# Fitting an antibody Fv to the active-site face of thioredoxin

The active-site face of Fusicatenibacter thioredoxin posed a mixed chemical problem. Built largely from loops, it placed hydrophobic side chains beside arginines and exposed peptide groups. A binder had to cover the greasy parts while compensating any polar groups it took away from water.

Target sequence: MVEKILDTEIEEKVLKADHPVILDFWNQGCGPCQALGPVLEELSEEEKDIKFYSIRIDEGKEAVKRFRVMAAPTLLFIKGGTVKKKTIGFRSKESIAAVIEEQLRA

Starting Fv: VH: EVQLQQSGAELVRPGASVKLSCTASGFTFTDYYIHWVKQRPEQGLEWIGRIDPLLGDTRYAPKFQDKATITADTSSNTAYLQLSSLTSEDTAVYYCTRDNEGTPIGMGYWGQGTTLTVSS VL: DIQMTQTTSSLSASLGDRVTISCRASQDIEGNLNWYQQKPDGTVKLLIYYASYLNSGVPSRFSGSGSGTDYSLTISNLEQEDIATYFCQQYDGDSSTFGGGTKLEIK

Predicted starting complex, target first:
Amino acid sequence: MVEKILDTEIEEKVLKADHPVILDFWNQGCGPCQALGPVLEELSEEEKDIKFYSIRIDEGKEAVKRFRVMAAPTLLFIKGGTVKKKTIGFRSKESIAAVIEEQLRA
Amino acid sequence: EVQLQQSGAELVRPGASVKLSCTASGFTFTDYYIHWVKQRPEQGLEWIGRIDPLLGDTRYAPKFQDKATITADTSSNTAYLQLSSLTSEDTAVYYCTRDNEGTPIGMGYWGQGTTLTVSS
Amino acid sequence: DIQMTQTTSSLSASLGDRVTISCRASQDIEGNLNWYQQKPDGTVKLLIYYASYLNSGVPSRFSGSGSGTDYSLTISNLEQEDIATYFCQQYDGDSSTFGGGTKLEIK
Repeated sequence: MVEKILDTEIEEKVLKADHPVILDFWNQGCGPCQALGPVLEELSEEEKDIKFYSIRIDEGKEAVKRFRVMAAPTLLFIKGGTVKKKTIGFRSKESIAAVIEEQLRA
Repeated sequence: EVQLQQSGAELVRPGASVKLSCTASGFTFTDYYIHWVKQRPEQGLEWIGRIDPLLGDTRYAPKFQDKATITADTSSNTAYLQLSSLTSEDTAVYYCTRDNEGTPIGMGYWGQGTTLTVSS
Repeated sequence: DIQMTQTTSSLSASLGDRVTISCRASQDIEGNLNWYQQKPDGTVKLLIYYASYLNSGVPSRFSGSGSGTDYSLTISNLEQEDIATYFCQQYDGDSSTFGGGTKLEIK
């Protein structure tokens, strides 16, 4: 399940997490964001050691600033409090799974 | 209103360098990538590269890696494209662009273009 | 490096026609494809992003489709103002490649 989080939750749930995190920045009216949502939900059920969060860009302005999010959708692949990879735009399940193996499992 | 105002036309000799400018207004300059795009007469668009104006990070198309240098000055909200070792192949119109608002992906805002002519 | 190919460099059509412009990528770009309109005076507009979504203010007679390596722009009910050159672009937010353009004329 992809859990919605707020700016106030980033420090504890993302930066201090002992597990890998995938963070989805999205906005309403964003077609590629809508296409990405189901892909991330599916992956979240398969990748049980990874926590999937989402933030609406207009509700997460401090997170947007902190992570230099400049477009939607943006995925951040985070391990040990460090951003390992950022992707912009829609990505297929297979493409995201490949990034997980390369950046979050190695 | 978002505006990208580019510097005026340039006429330069082969072998010289030139620095083109793009001054932004109507938005927070450091929040968006700024791109540079080349268009030769009767030809298509070529992406040169882009800069993150806050961090100064750049990316270039391989063709332009040794030709172009993109910089930004956040105190004047101005991005620059420097072209070195000019040849007739560099004669073109050069556009600066900004990405669209944070939802859609694409270069939604374009400057008016700067014509560069390289002539002996 | 991803190459974008528009094999038709120019085409002519009549007012009211339906026109399709094709674009092919050298590899799967997962729908990260935009379409731009460049008017004869040089002004450039983003028409379509992510293969099929209309940018704000773009008439609904423009539509985009495709996936993988093959994409197209369709203009229905062609109007005089549609005289322009149309470019596809692969853009992943970090790097970009444009197609060669297709010049559209009204006969």

Every structure and every shift in binding described here came from computation, not experiment. Residue numbers run sequentially along each chain.

In the starting model, the heavy chain gathered around target Arg68 and Met70, with CDR-H3 reaching Cys30 and Ile88. The light chain met target Gly31, Pro32 and the loop from Phe90 to Ser92.

## 1. Heavy-chain D52S/G102D

With D52S/G102D, computed binding fell far below that of the starting design. Heavy-chain Asp52 in CDR-H2 had formed a salt bridge with target Arg68 and rested against Met70, while Gly102 in CDR-H3 had grazed target Ala72. The mutant could not be placed reliably. Removing the charge pair was a plausible cause, but the two mutations were not separated.

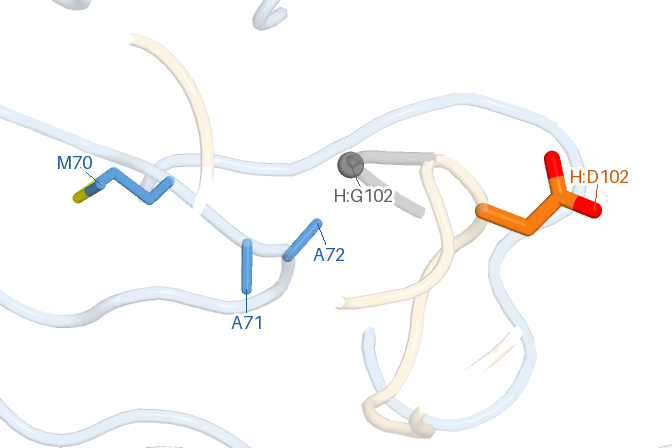
Heavy-chain G102D laid onto the earlier pose, with the old residue gray, the new one orange and target Met70, Ala71 and Ala72 blue. Here and below, any dashes link polar atoms that lie close in one sampled model; a bond that most other predictions lack is treated as absent in the text.

## 2. Heavy-chain I105P and light-chain Y50T

The I105P/Y50T mutant was predicted to bind better than the start and became the best design so far. Proline in CDR-H3 kept isoleucine's contact with target Ile88. Threonine in CDR-L2 still met target Pro32 but gave up tyrosine's contact with Phe90. Meanwhile, heavy-chain Gly102 gained a backbone hydrogen bond to target Asn27, and heavy-chain Pro104 settled against target Cys30. Proline's restricted backbone may have shaped the loop favorably, although either mutation could have supplied the gain.

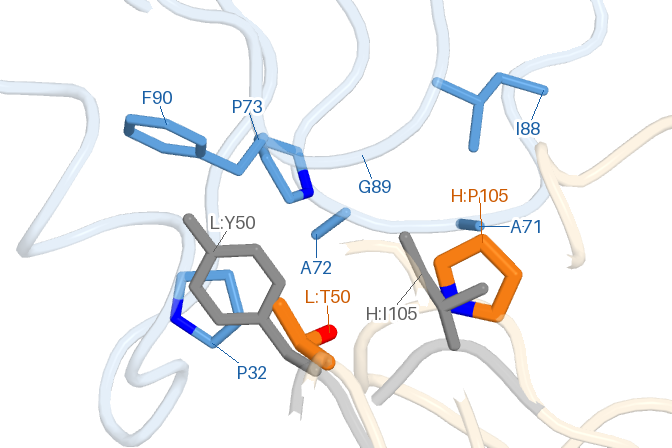
Heavy-chain I105P and light-chain Y50T among target residues including Pro32, Ile88 and Phe90.

## 3. Heavy-chain D31E/D52P

D31E/D52P ranked far lower than the best design so far. Heavy-chain Asp31 in CDR-H1 had only brushed target Met70, whereas Asp52 had supplied the salt bridge to target Arg68. No dependable pose emerged to show new contacts. Proline removed that charge and may also have distorted CDR-H2, though the glutamate's share of the loss remained unknown.

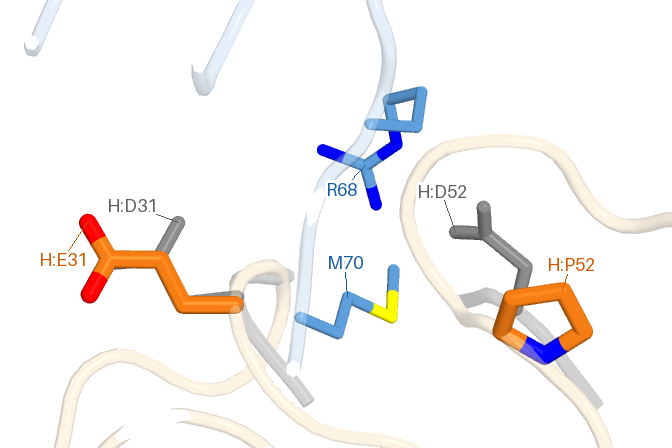
Heavy-chain D31E/D52P laid onto the earlier pose beside target Arg68 and Met70.

## 4. Heavy-chain D31L

Computed binding went down with D31L. Leucine, like aspartate, made only glancing contact with target Met70, so the added hydrophobic surface found little to cover. The backbone hydrogen bond from heavy-chain Gly102 to target Asn27 also disappeared, for no evident local reason.

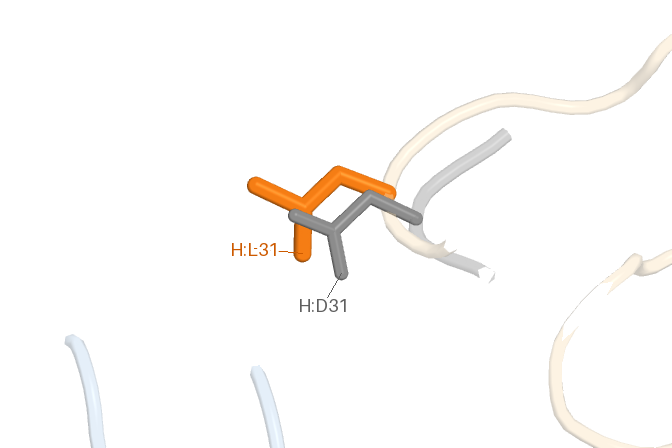
Heavy-chain D31L, with no target residue near enough to draw.

## 5. Heavy-chain D31Y

D31Y was also predicted to bind worse. The ring only skimmed target Met70, and heavy-chain Gly102 again lost its bond to target Asn27. Aspartate may have suited this edge through solvation or distant attraction to target Arg68, but the direct contacts did not explain the preference.

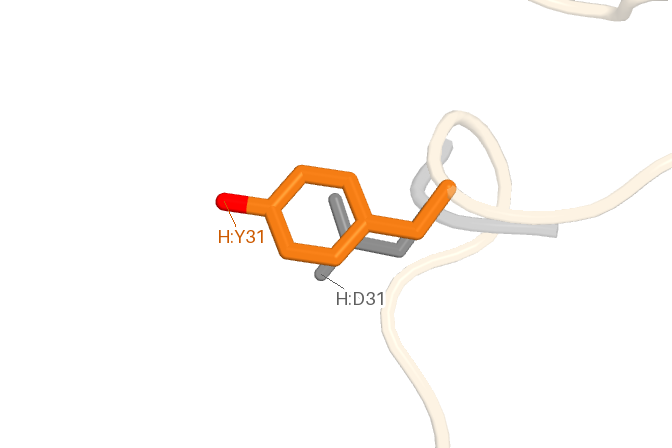
Heavy-chain D31Y, with no target residue within drawing range.

## 6. Light-chain N32L

N32L sent computed binding sharply down. Asparagine in CDR-L1 had hydrogen-bonded to the backbone of target Phe90, while the similarly sized leucine merely grazed Ile88, Gly89 and Arg91. Other contacts rearranged: heavy-chain Thr103 gained a backbone bond with target Ala72 and light-chain Glu30 a salt bridge with target Arg91, but heavy-chain Gly102 lost its bond to target Asn27. The likeliest reading was that the target backbone needed a polar partner here.

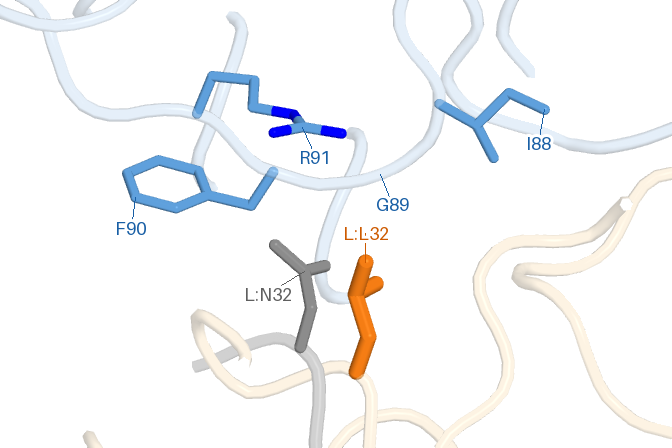
Light-chain N32L beside target Ile88, Gly89, Phe90 and Arg91.

## 7. Light-chain E30I/G93Y

The E30I/G93Y mutant ranked far lower. Glu30 in CDR-L1 had lain against target Arg91 and hydrogen-bonded to Ser92 and Ser95, whereas isoleucine contacted Phe90 instead. Tyr93 in CDR-L3 went beyond glycine's faint touch on target Ile88, covering it and Ala71 and bonding to the Ala72 backbone. The pose shifted, however, and heavy-chain contacts with target Arg68, Asn27 and Cys30 were lost. Missing polar bonds, added bulk or both could have been responsible.

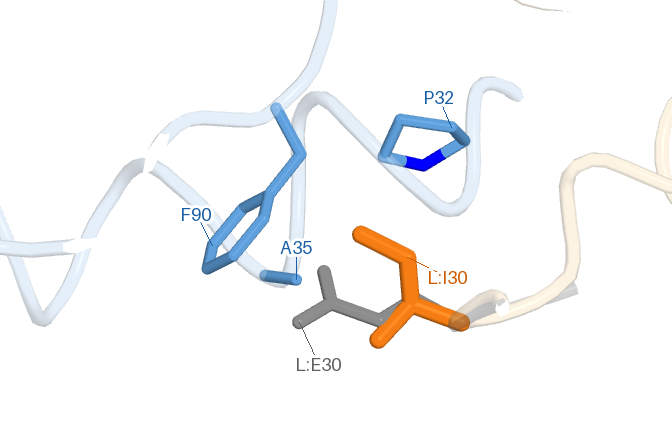
Light-chain E30I near target Pro32, Ala35 and Phe90, with the old binder laid onto the new pose.

## 8. Heavy-chain Y33G/P105I

Y33G/P105I was predicted to bind much worse. Tyr33 in CDR-H1 had pressed against target Met70, a typical pairing of aromatic ring and methionine, and glycine left almost no contact. Restoring heavy-chain Ile105 preserved packing with target Ile88, but the bond from heavy-chain Gly102 to target Asn27 vanished. The missing ring was a natural suspect, though a change in CDR-H3 shape could also have contributed.

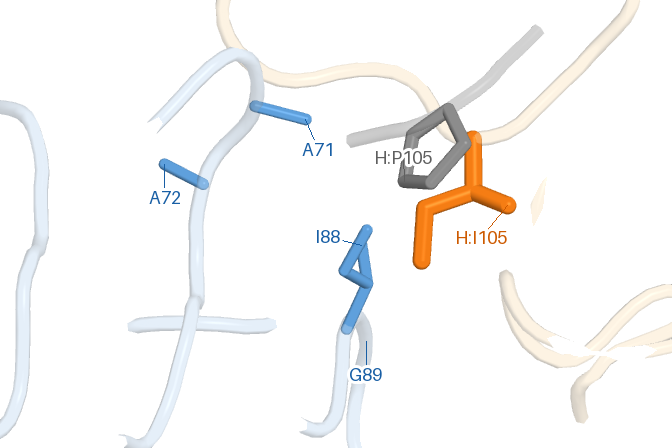
Heavy-chain P105I beside target Ala71, Ala72, Ile88 and Gly89.

## 9. Light-chain Y53V

Computed binding dropped steeply with Y53V. Tyrosine in CDR-L2 had covered target Gly31 and Pro32, while valine found no lasting contact. Several heavy-chain contacts also lapsed, including Pro105 against target Ile88. The glycine and proline surface appeared to suit a broad ring, and valine was probably too short to reach it.

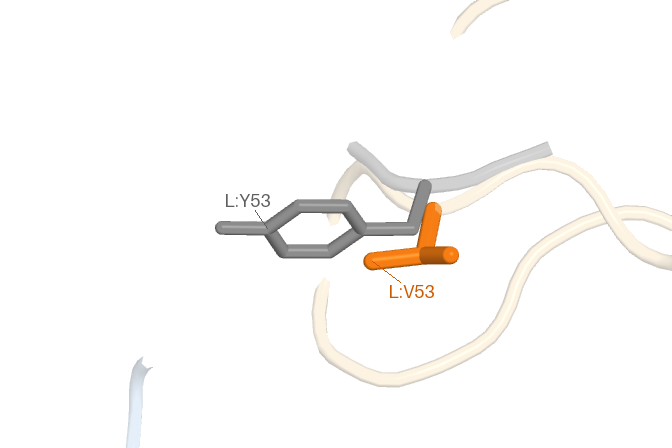
Light-chain Y53V, with the old binder laid onto the new pose and no target residue close enough to draw.

## 10. Heavy-chain G102K

G102K ranked higher and joined I105P/Y50T in the best design so far. Glycine had offered just a backbone hydrogen bond to target Asn27. Lysine lay against target Val64 and Met70, hydrogen-bonded to the Val69 backbone and paired its own backbone with that of Ala72. Heavy-chain Thr103 picked up target Asn27 and Cys30, while the two prolines after it lost their packing. Lysine probably suited the site because its long hydrocarbon stem could cross nonpolar surface and deliver an amine to a backbone carbonyl.

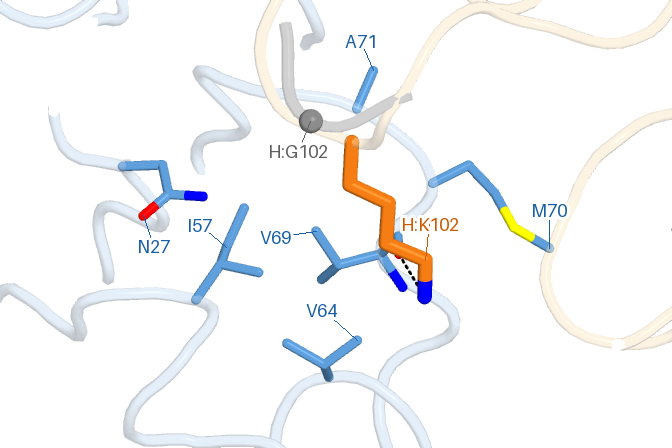
Heavy-chain G102K among target Asn27, Ile57, Val64, Val69, Met70 and Ala71.

## 11. Light-chain E30Y

E30Y was predicted to bind far worse than the lysine-bearing design. Tyrosine leaned on target Phe90, abandoning glutamate's contact with Arg91 and hydrogen bonds to Ser92 and Ser95. Light-chain Asn32 also lost its bond to the target Phe90 backbone. This single mutation suggested that hydrophobic contact was a poor substitute for the carboxylate's network, consistent with the earlier mutant containing E30I.

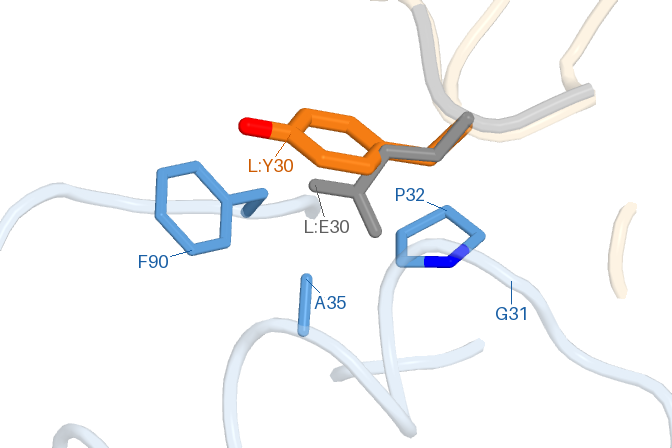
Light-chain E30Y near target Gly31, Pro32, Ala35 and Phe90, with the old binder laid onto the new pose.

## 12. Light-chain Y53R

With Y53R, the design ranked much lower. Arginine reached target Gly31 but, unlike tyrosine, did not cover Pro32. CDR-H3 contacts shifted too, with the heavy-chain prolines regaining packing as Thr103 let go of target Asn27 and Cys30. Taken with the valine result, this implied that reach alone was insufficient and that the aromatic face mattered.

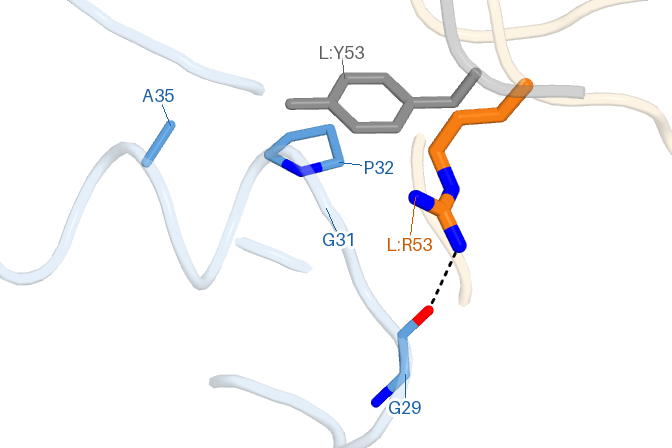
Light-chain Y53R beside target Gly29, Gly31, Pro32 and Ala35.

## 13. Heavy-chain L54R

L54R lowered computed binding. Leucine in CDR-H2 had rested against target Arg68. Arginine kept that contact and added a hydrogen bond to the target Lys65 backbone, but it brought two positive charges together. Repulsion may have outweighed the new bond, and heavy-chain Lys102 and Thr103 also lost contacts with target Met70 and Asn27, respectively.

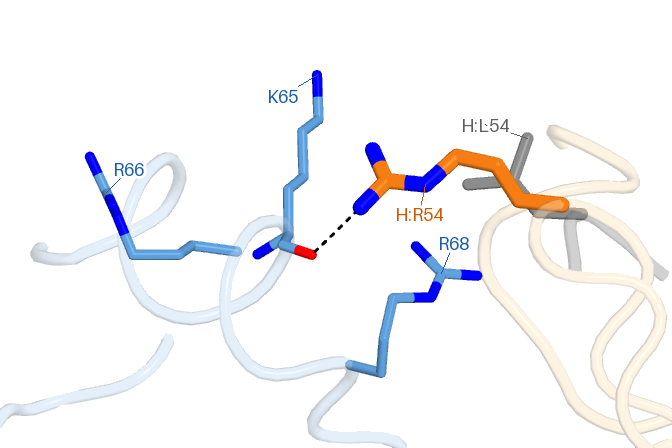
Heavy-chain L54R beside target Lys65, Arg66 and Arg68.

## 14. Heavy-chain D52E and light-chain G93I

D52E/G93I came out far lower in the ranking. Glutamate retained aspartate's salt bridge to target Arg68 and contact with Met70, and isoleucine met target Ile88 more fully than glycine had. Light-chain Asp92 even gained a salt bridge to target Arg91. Yet hydrogen bonds to target Val69, Asn27 and Ser95 were lost elsewhere. Either larger side chain might have nudged the interface out of alignment.

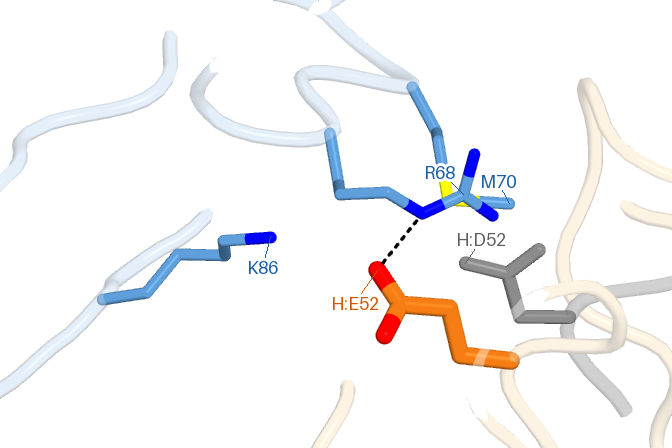
Heavy-chain D52E with target Arg68, Met70 and Lys86.

## 15. Heavy-chain P104I

Computed binding went up with P104I, and the mutation was carried forward. By this stage the proline in CDR-H3 had no persistent target contact, and isoleucine only brushed target Gly29 and Ala72. Neighboring heavy-chain Thr103 moved its packing from target Cys30 to Gly29. These small changes did not clearly explain the gain, though freeing the backbone may have helped the loop settle.

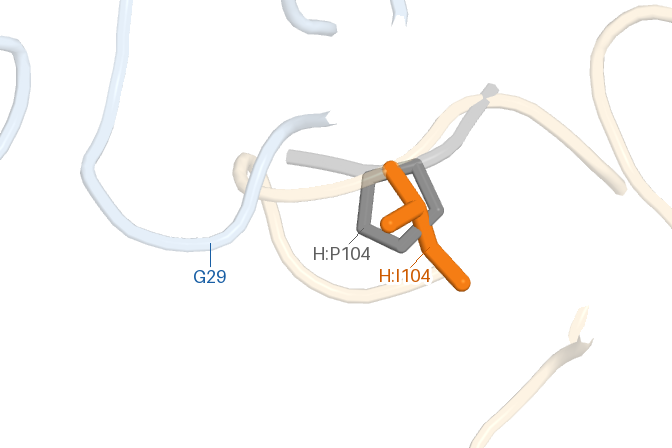
Heavy-chain P104I beside target Gly29.

## 16. Heavy-chain D31Y and light-chain D92Y

D31Y/D92Y left computed binding essentially unchanged, and neither mutation was kept. Heavy-chain Tyr31 remained peripheral, grazing target Met70 where aspartate had grazed both Arg68 and Met70. In CDR-L3, Tyr92 replaced faint contacts with packing and a backbone hydrogen bond to target Arg91. Since D31Y alone had ranked lower earlier, D92Y might have offset a penalty, but it was never tested alone and the surrounding design had changed.

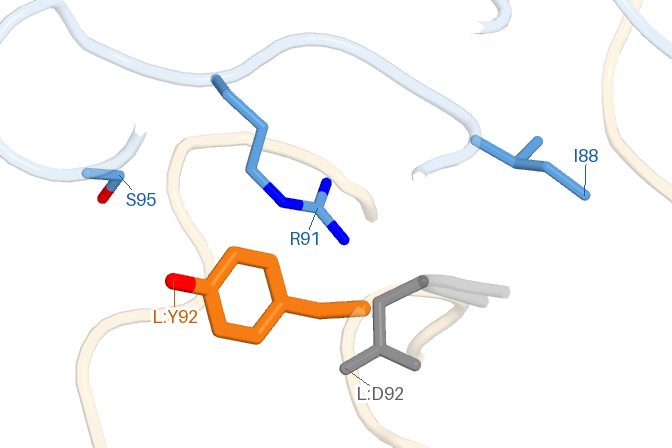
Light-chain D92Y beside target Ile88, Arg91 and Ser95.

## The resulting design and the target's preferences

The best design overall carried heavy-chain G102K/P104I/I105P and light-chain Y50T. It was predicted to bind far better than the start, with a confidently modelled interface.

Final Fv: VH: EVQLQQSGAELVRPGASVKLSCTASGFTFTDYYIHWVKQRPEQGLEWIGRIDPLLGDTRYAPKFQDKATITADTSSNTAYLQLSSLTSEDTAVYYCTRDNEKTIPGMGYWGQGTTLTVSS VL: DIQMTQTTSSLSASLGDRVTISCRASQDIEGNLNWYQQKPDGTVKLLIYTASYLNSGVPSRFSGSGSGTDYSLTISNLEQEDIATYFCQQYDGDSSTFGGGTKLEIK

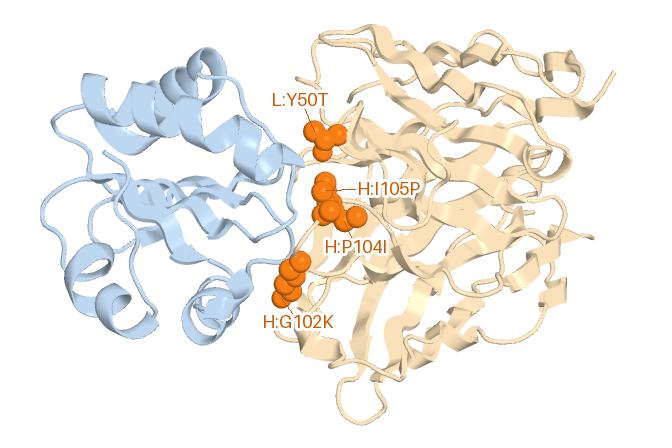
The final complex, with the target pale blue, the binder pale orange and the side chains that differ from the start as orange spheres.

On the light chain, the predictions favored polar partners for the target segment from Phe90 to Ser95: a carboxylate at position 30 and an amide at 32. They also favored an aromatic ring at light-chain position 53 over target Gly31 and Pro32. Single mutations supported all three preferences.

On the heavy chain, the favored arrangement surrounded target Arg68 and Met70 with aromatic Tyr33, short acidic Asp52 and nonpolar Leu54, although Tyr33 and Asp52 were changed only in double mutants. CDR-H3 offered the clearest room for predicted gains: a long side chain with a hydrogen-bond donor at its tip at 102 and, with that lysine present, isoleucine over proline at 104.

The predictions argued against positive charge at heavy-chain 54, a lone hydrophobic substitution at heavy-chain 31 and, less certainly, bulk at light-chain 93. Above all, they favored preserving the light chain's hydrogen bonds to the target over trading them for hydrophobic contact.